# Side-chain replacements in a minibinder against a Reyranella DUF124 protein

Target, a DUF124 domain-containing protein from Reyranella sp. (possibly one domain of it): MQYLGALRGEGTLVGSDGQSFGHVDYDIDGFVSHTKEVVGSGELQMPPEALDLAFGRTDLVLQTEGGLSLALRFSGKRLANGSGAAHVDITAGLPPRQKWRRR

Starting binder, 82 residues: NLEELLEEARRRAPSGAARYEFRRKLRKIMRGVHEGEYPSEEARERVIREYERELAREYPSLAEIFRRAAEAFIRDERAARQ

Backbone model:
Amino acid sequence: MQYLGALRGEGTLVGSDGQSFGHVDYDIDGFVSHTKEVVGSGELQMPPEALDLAFGRTDLVLQTEGGLSLALRFSGKRLANGSGAAHVDITAGLPPRQKWRRR
Amino acid sequence: NLEELLEEARRRAPSGAARYEFRRKLRKIMRGVHEGEYPSEEARERVIREYERELAREYPSLAEIFRRAAEAFIRDERAARQ
Repeated sequence: MQYLGALRGEGTLVGSDGQSFGHVDYDIDGFVSHTKEVVGSGELQMPPEALDLAFGRTDLVLQTEGGLSLALRFSGKRLANGSGAAHVDITAGLPPRQKWRRR
Repeated sequence: NLEELLEEARRRAPSGAARYEFRRKLRKIMRGVHEGEYPSEEARERVIREYERELAREYPSLAEIFRRAAEAFIRDERAARQ
């Protein structure tokens, strides 16, 4: 597994039914998997009420201000009652390996 | 390898909070190593040991996995820079 770096920013979380869960801040890490796919994991920060409605859905997309559409799923349990933070796995939409910054 | 260690940590974490703390600490190490933010290997190793001790106090099943994952990541980063 090769680490590609982090992507941080803002966006909007939406479902396939067109429901918007509003504004989110994201902070994710990108990797190249054994299958040579770019995958990711990280965190969202969003209003707790919106997170309550979105948590557990499998049809979520994060539309970033930078123009990415990231398919994602929440991974694990809610961290705390009333928390707006959640861990996510990114399953599609990340930039190809060569677009990530390298030192 | 790192992927196996991450899967083992997912399986052995006793709670969502434990998994969150493990990943939060590991992400800090990964980013510091990737960005070249540690002034020395000694400084990096000190931080890894501090995080391992913190995990050992509350989530002992994850502490050894954490050190091994950090070491595996550092090996992967070194290989990728060739």

The site lay across the target's β-strands and adjoining loops. The binder presented mainly helix 2, whose Y20, R23, R27 and R31 faced a largely polar surface including target D27, D29, S41 and E43. Binder M30 rested on target F31, binder H34 and F73 on target Y3, and binder E3 on target M1.

Binding was never measured, and all structures and effects described here were computed. Each design was made from the best one so far, called the working design, and compared with it.

## 1. E77->D

Carrying E77->D, the binder was predicted to bind about as well as the starting design. In helix 4, E77 had only grazed target Y3, and the shorter aspartate made no consistent contact. A backbone hydrogen bond from binder E35 to target R103 also disappeared, at no evident cost. The replacement was not kept.

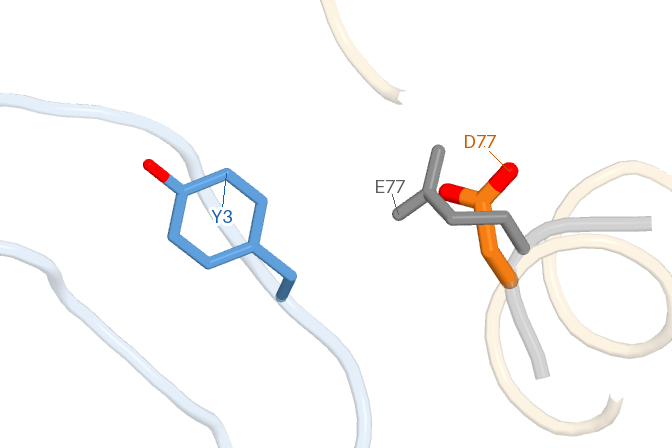
E77->D near target Y3, with the old side chain in gray, the new one in orange and target residues in blue. Only one of the repeated predictions is pictured each time, with dashes for its possible hydrogen bonds; only those that persist from model to model count as bonds in the text.

## 2. R10->K

In the R10->K mutant, predicted target binding was preserved. R10, in helix 1, had no stable partner on the target, and lysine merely brushed target D89. The hydrogen bond from binder E35 was again absent. Exchanging one long, positive side chain for another apparently mattered little here, and R10 stayed.

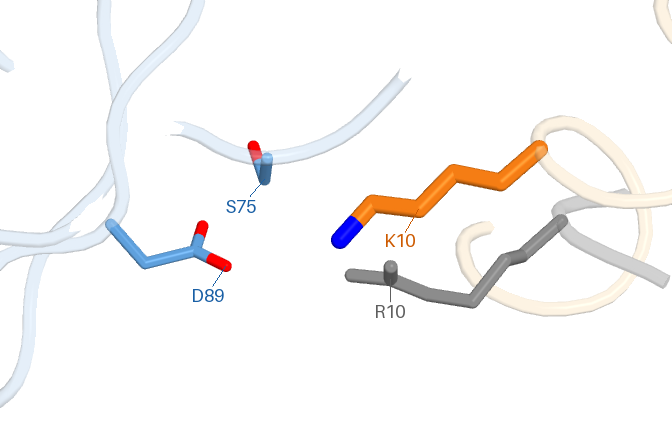
R10->K with target S75 and D89.

## 3. F73->L and A80->G

The modelled grip of the F73->L, A80->G variant loosened greatly, and it could not be placed reliably on the target. In helix 4, F73 had packed against target Y3, while A80 had skimmed target Q2. Leucine lacks the flat ring suited to a tyrosine neighbor, and glycine tends to destabilize helices. Either could have been responsible, and both were discarded.

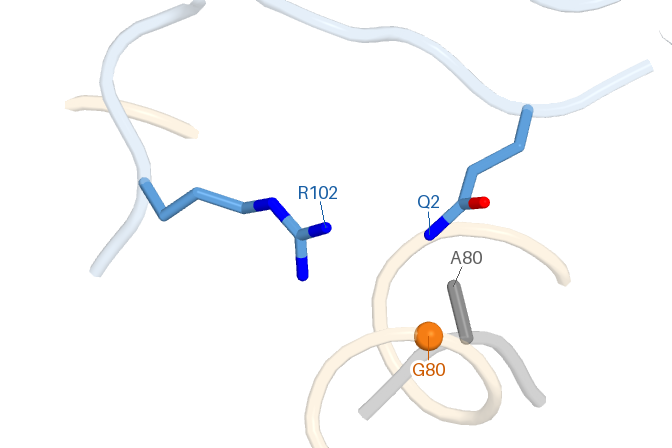
A80->G with target Q2 and R102.

## 4. E3->T, G36->E and R81->W

The predicted consequence of E3->T, G36->E and R81->W was weakened binding, with no dependable binding position. E3, in helix 1, had lain against target M1 and hydrogen-bonded to target H34, which the shorter threonine might not reach. Binder G36, in a loop, and R81, in helix 4, had been only marginally in contact with target R103. The three effects could not be separated, and none of the replacements was kept.

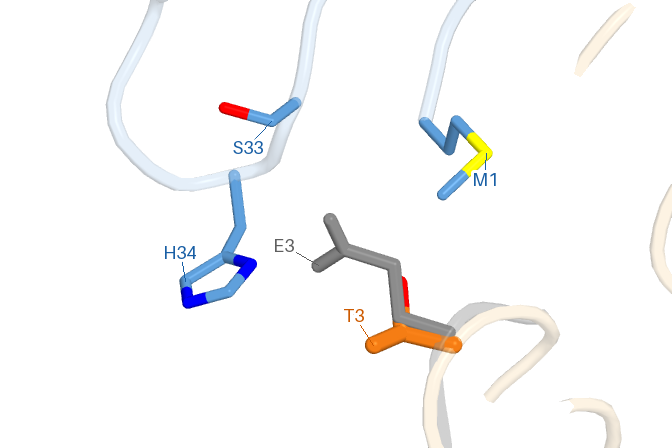
E3->T with target M1, S33 and H34.

## 5. E77->Q

With E77->Q, the binder was expected to bind much like the working design. The neutral glutamine lightly touched target Q2 and Y3. Binder H34 gained contact with target G5 and binder D76 bonded to the backbone of target M1, while the E35 hydrogen bond was lost. Together with design 1, this suggested that position 77 was peripheral. E77 remained.

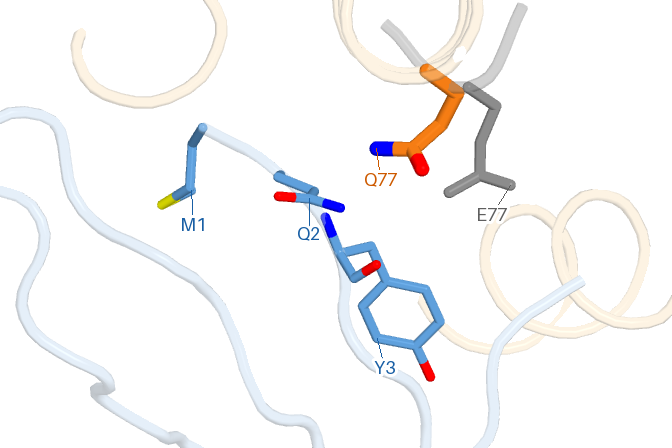
E77->Q with target M1, Q2 and Y3.

## 6. E35->L

Predicted target binding was diminished in the E35->L mutant, whose placement became uncertain. E35, at the end of helix 2, had bonded to target R103 through its backbone. That bond had vanished harmlessly in earlier designs, so the contacts did not explain the result. The replacement was dropped.

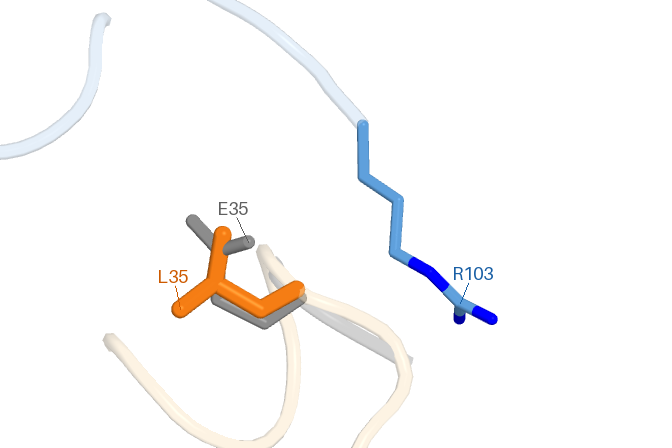
E35->L with target R103.

## 7. G16->A, Y20->M and R23->K

The predicted grip of the G16->A, Y20->M, R23->K variant tightened. All three positions lay in helix 2. G16 had scarcely reached target L79, whereas alanine packed against target K77 and L79. Y20 had hydrogen-bonded to target E43 and leaned on E43 and L79; methionine kept contact with E43 and extended over target A85, A86 and H87. At position 23, a hydrogen bond to target S41 gave way to packing against H87, and binder R24 gained a salt bridge to target E43.

Closer nonpolar packing on the strands plausibly outweighed the lost hydrogen bonds, and alanine may have steadied the helix. No single replacement could be credited. This became the working design.

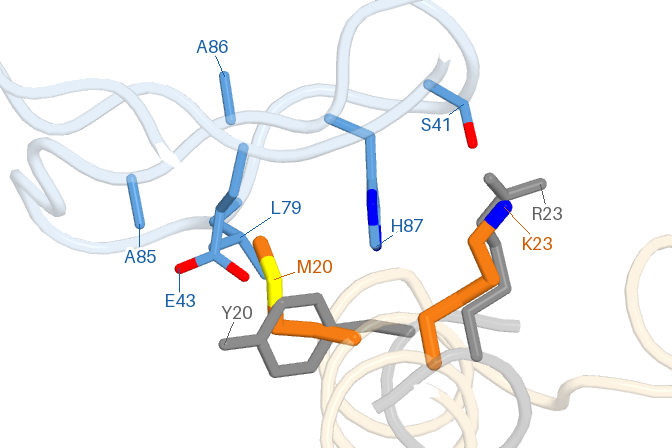
Y20->M and R23->K with target S41, E43, L79, A85, A86 and H87.

## 8. M20->V

The computed consequence of M20->V was greatly weakened binding. Methionine had spanned target E43, A85, A86 and H87, but valine only brushed H87. Binder A16 also lost its packing on target K77 and L79, as did binder K23 on H87. With these neighbors, the shorter side chain seemed to leave the patch underfilled. M20 was retained.

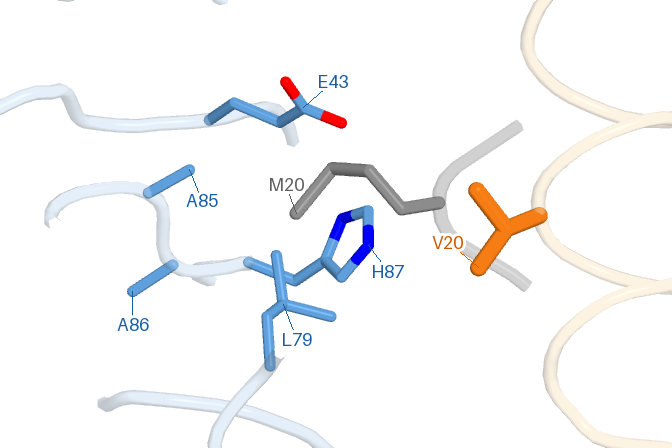
M20->V with target E43, L79, A85, A86 and H87.

## 9. R24->E and D76->N

Carrying R24->E and D76->N, the binder was predicted to bind far worse than the working design. In helix 2, the salt bridge from R24 to target E43 was replaced by two negative charges close together, and binder A16, M20 and K23 each lost some packing. In helix 4, N76 hydrogen-bonded to the backbone of target M1, which D76 had only grazed. Repulsion was the likelier cause, although it was not tested alone. Neither replacement was kept.

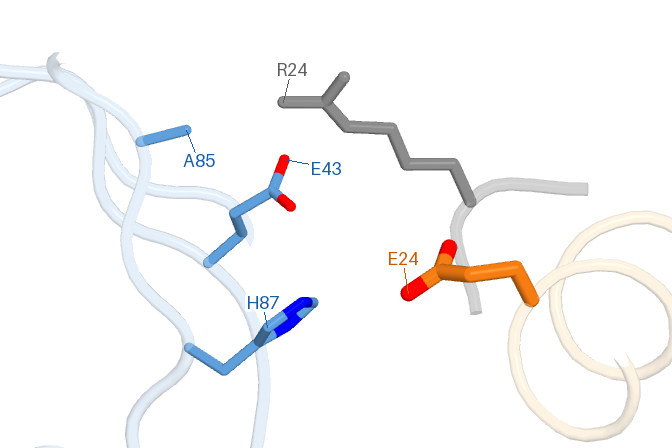
R24->E with target E43, A85 and H87.

## 10. E3->L, A17->H and M30->R

The E3->L, A17->H, M30->R mutant showed diminished target binding in the prediction and adopted a different position. L3 kept contact with target M1 and added target F31. Position 17, in helix 2, traded a faint contact with target L79 for one with A85. M30 had packed against target Y3 and F31, whereas arginine found no lasting partner. A charged group probably suited that aromatic patch poorly, but the rearrangement obscured individual effects. The working design was unchanged.

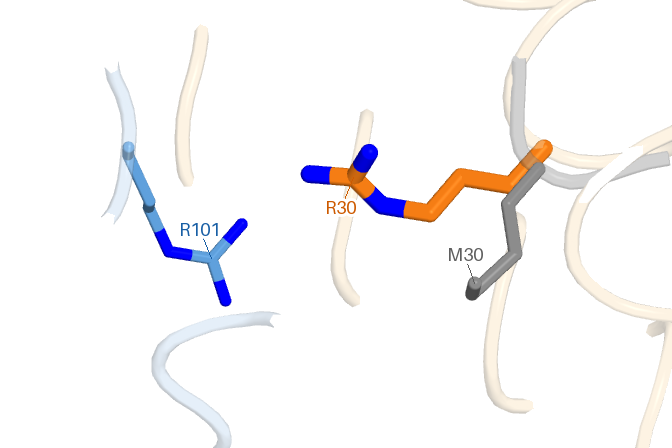
M30->R with target R101, the old binder overlaid on the new pose.

## 11. R19->T and M20->Y

The grip of the R19->T, M20->Y variant was predicted to loosen. R19, in helix 2, had bonded to the backbone of target S75 and rested on target H87; threonine made no stable contact. Tyrosine resumed its original interactions with target E43 and L79 and gave up A85, A86 and H87, while the salt bridge from binder R24 to E43 disappeared. Lost coverage at either position could have accounted for the decline. Both replacements were set aside.

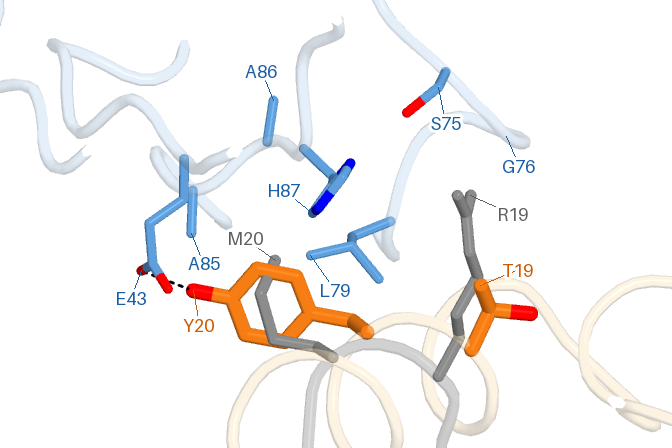
M20->Y and R19->T with target E43, S75, G76, L79, A85, A86 and H87.

## 12. A16->G and R27->W

The expected consequence of A16->G and R27->W was much weaker binding, and no reliable complex emerged. Glycine removed the methyl group that had packed against target K77 and L79. R27, in helix 2, had formed salt bridges with target D29 and E43, which a bulky, neutral tryptophan cannot make. Both losses were plausible contributors, and neither replacement was carried forward.

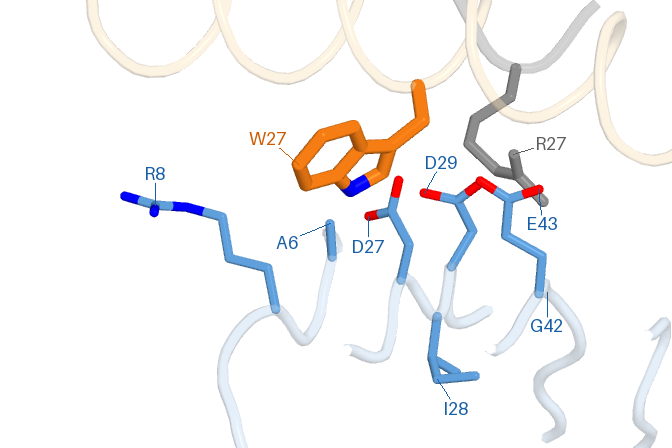
R27->W with target A6, R8, D27, I28, D29, G42 and E43.

## 13. R19->N and M30->W

Bearing R19->N and M30->W, the binder was modelled as binding far worse than the working design, and it sat differently on the target. N19 still touched target H87 but hydrogen-bonded to target E43 instead of the S75 backbone. W30 kept target Y3 and lost F31. The rigid indole may have fitted less well than flexible methionine, though the paired change left this unresolved. Both were discarded.

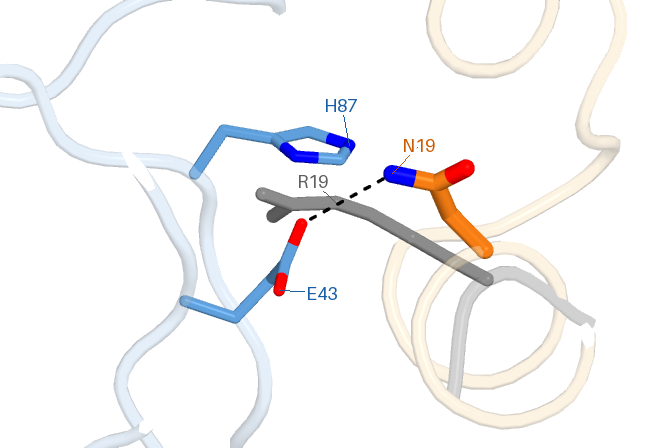
R19->N with target E43 and H87, the old binder overlaid on the new pose.

## 14. E3->H, R27->A and H34->N

In the E3->H, R27->A, H34->N mutant, predicted target binding was sharply diminished, and the binder's position was poorly defined. E3 had packed against target M1, R27 had paired with target D29 and E43, and binder H34 had lain against target Y3 and R102. Alanine removed a complementary charge and asparagine removed a ring, so several supports may have failed together. The working design stood.

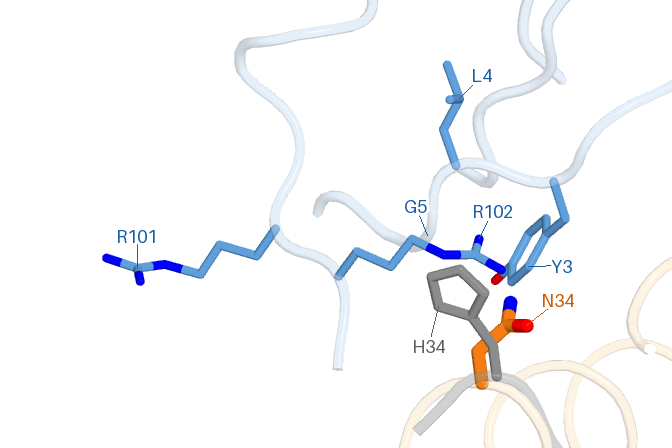
Binder H34->N with target Y3, L4, G5, R101 and R102, the variant overlaid on the earlier design's pose.

## 15. M20->V and K23->F

The computed grip of the M20->V, K23->F variant tightened. Valine now packed against target A85 and A86, and phenylalanine took over the lysine's contact with target H87. Binder R10 also engaged H87 and formed a salt bridge with target D89. Binder A16 lost its packing on target K77 and L79, and binder R27 its salt bridge to target D29.

This design differed from design 8 only at position 23, so phenylalanine turned a large predicted loss into a gain. Its ring probably covered H87 well enough to let a small residue settle on the two alanines, one helical turn away. Both replacements entered the working design.

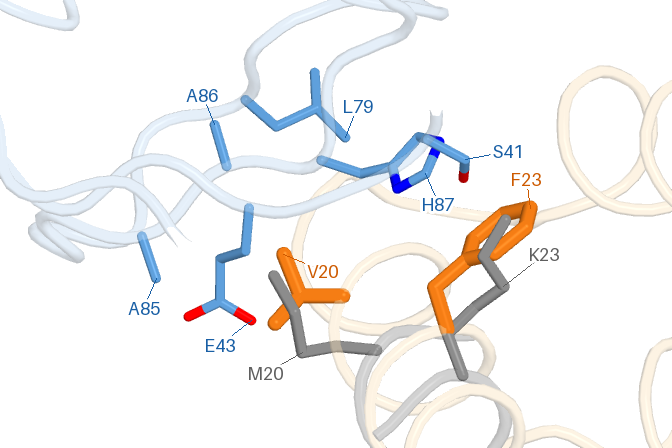
M20->V and K23->F with target S41, E43, L79, A85, A86 and H87.

## 16. R19->L

The predicted consequence of R19->L was strengthened binding. Leucine kept the packing on target S75 but gave up arginine's hydrogen bond to that residue's backbone and its contact with target H87. Binder R10 also left H87. In exchange, binder S15 packed against target L79, while binder A16 met target F55 and formed a backbone-to-backbone hydrogen bond with target K77. A compact nonpolar side chain apparently let the start of helix 2 sit closer to these loops. L19 was carried forward.

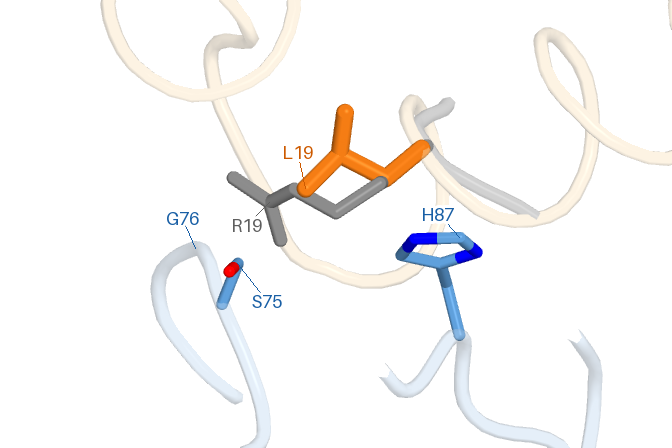
R19->L with target S75, G76 and H87.

## 17. E3->G, L19->F and D76->P

Carrying E3->G, L19->F and D76->P, the binder was expected to bind far worse than the working design, and its placement was unreliable. E3 had packed against target M1, S33 and H34, with hydrogen bonds to the last. L19 had rested on target S75, and D76 had bonded to the backbone of target M1. Glycine removed the first side chain, phenylalanine may have crowded S75, and proline could have distorted helix 4. None was tested separately or retained.

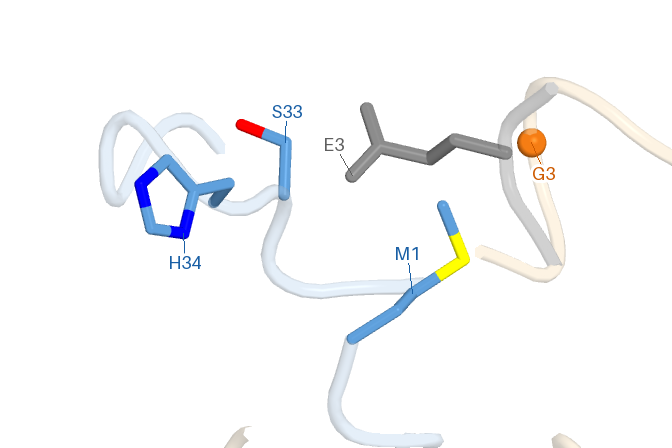
E3->G with target M1, S33 and H34.

## 18. E3->S, F73->Y and D76->Y

Modelled target binding was greatly diminished in the E3->S, F73->Y, D76->Y mutant, and the binder shifted. Serine only grazed target M1 and lost the hydrogen bonds to target H34. Y73 still packed against target Y3, but Y76 merely skimmed target Q2 and no longer bonded to M1. Binder L2 lost its packing on M1, as did binder R10 on target S75 and D89.

Binder R24 gained contact with target H87, and binder R27 with target F31 along with a salt bridge to D29, without making up the deficit. Weaker anchoring around M1 was a plausible cause. The replacements were not kept.

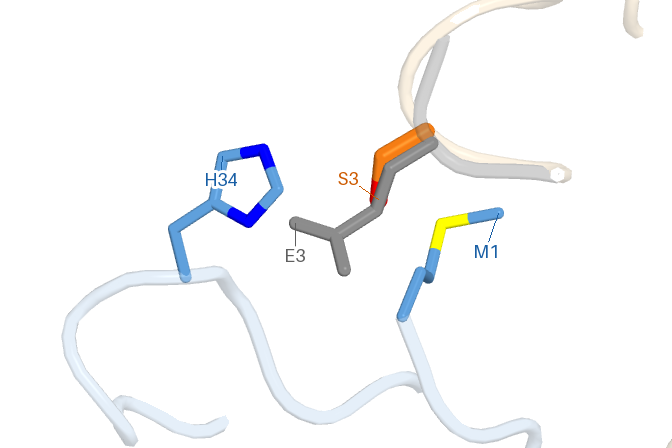
E3->S with target M1 and H34, the old binder overlaid on the new pose.

## The resulting binder

Design 16 was the best overall. It differed from the start by G16->A, R19->L, Y20->V and R23->F, and was predicted to bind far better, with a confidently modelled interface.

Final binder: NLEELLEEARRRAPSAAALVEFFRKLRKIMRGVHEGEYPSEEARERVIREYERELAREYPSLAEIFRRAAEAFIRDERAARQ

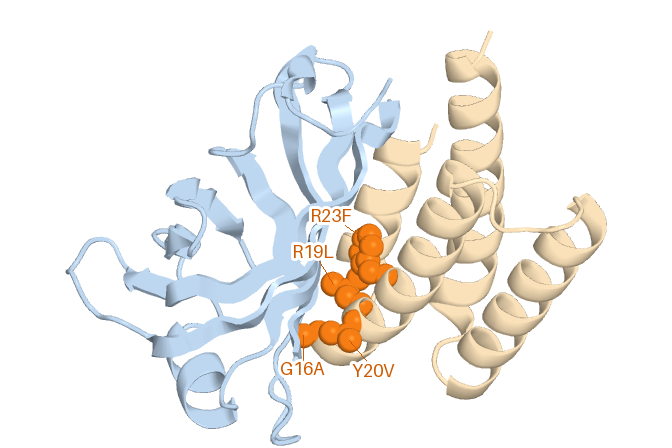
The whole final complex, with the target in pale blue, the binder in pale orange and side chains that differ from the start as orange spheres.

## What the target wanted from a binder

The predictions favored a nonpolar face at the start of helix 2: alanine at binder position 16 against target F55, leucine at 19 against S75, valine at 20 over A85 and A86, and phenylalanine at 23 against H87. Positions 20 and 23 were best chosen together, since valine was favorable alongside phenylalanine but costly alongside lysine.

The best model also paired positive charges with the target's acidic residues: binder R24 and R27 with E43, R31 with D27 and D29, and R10 with D89. Binder M30, H34 and F73 covered the aromatic patch of target F31 and Y3, while binder L2, E3 and D76 held the edge around target M1 and H34. Position 77 tolerated similar polar side chains.

The predictions disfavored leucine at binder position 35. They also went against designs with a negative charge at 24, loss of R27, arginine or tryptophan at 30, loss of E3, or glycine or proline in helix 4. These latter changes always came with others, so each was a caution rather than an established individual effect.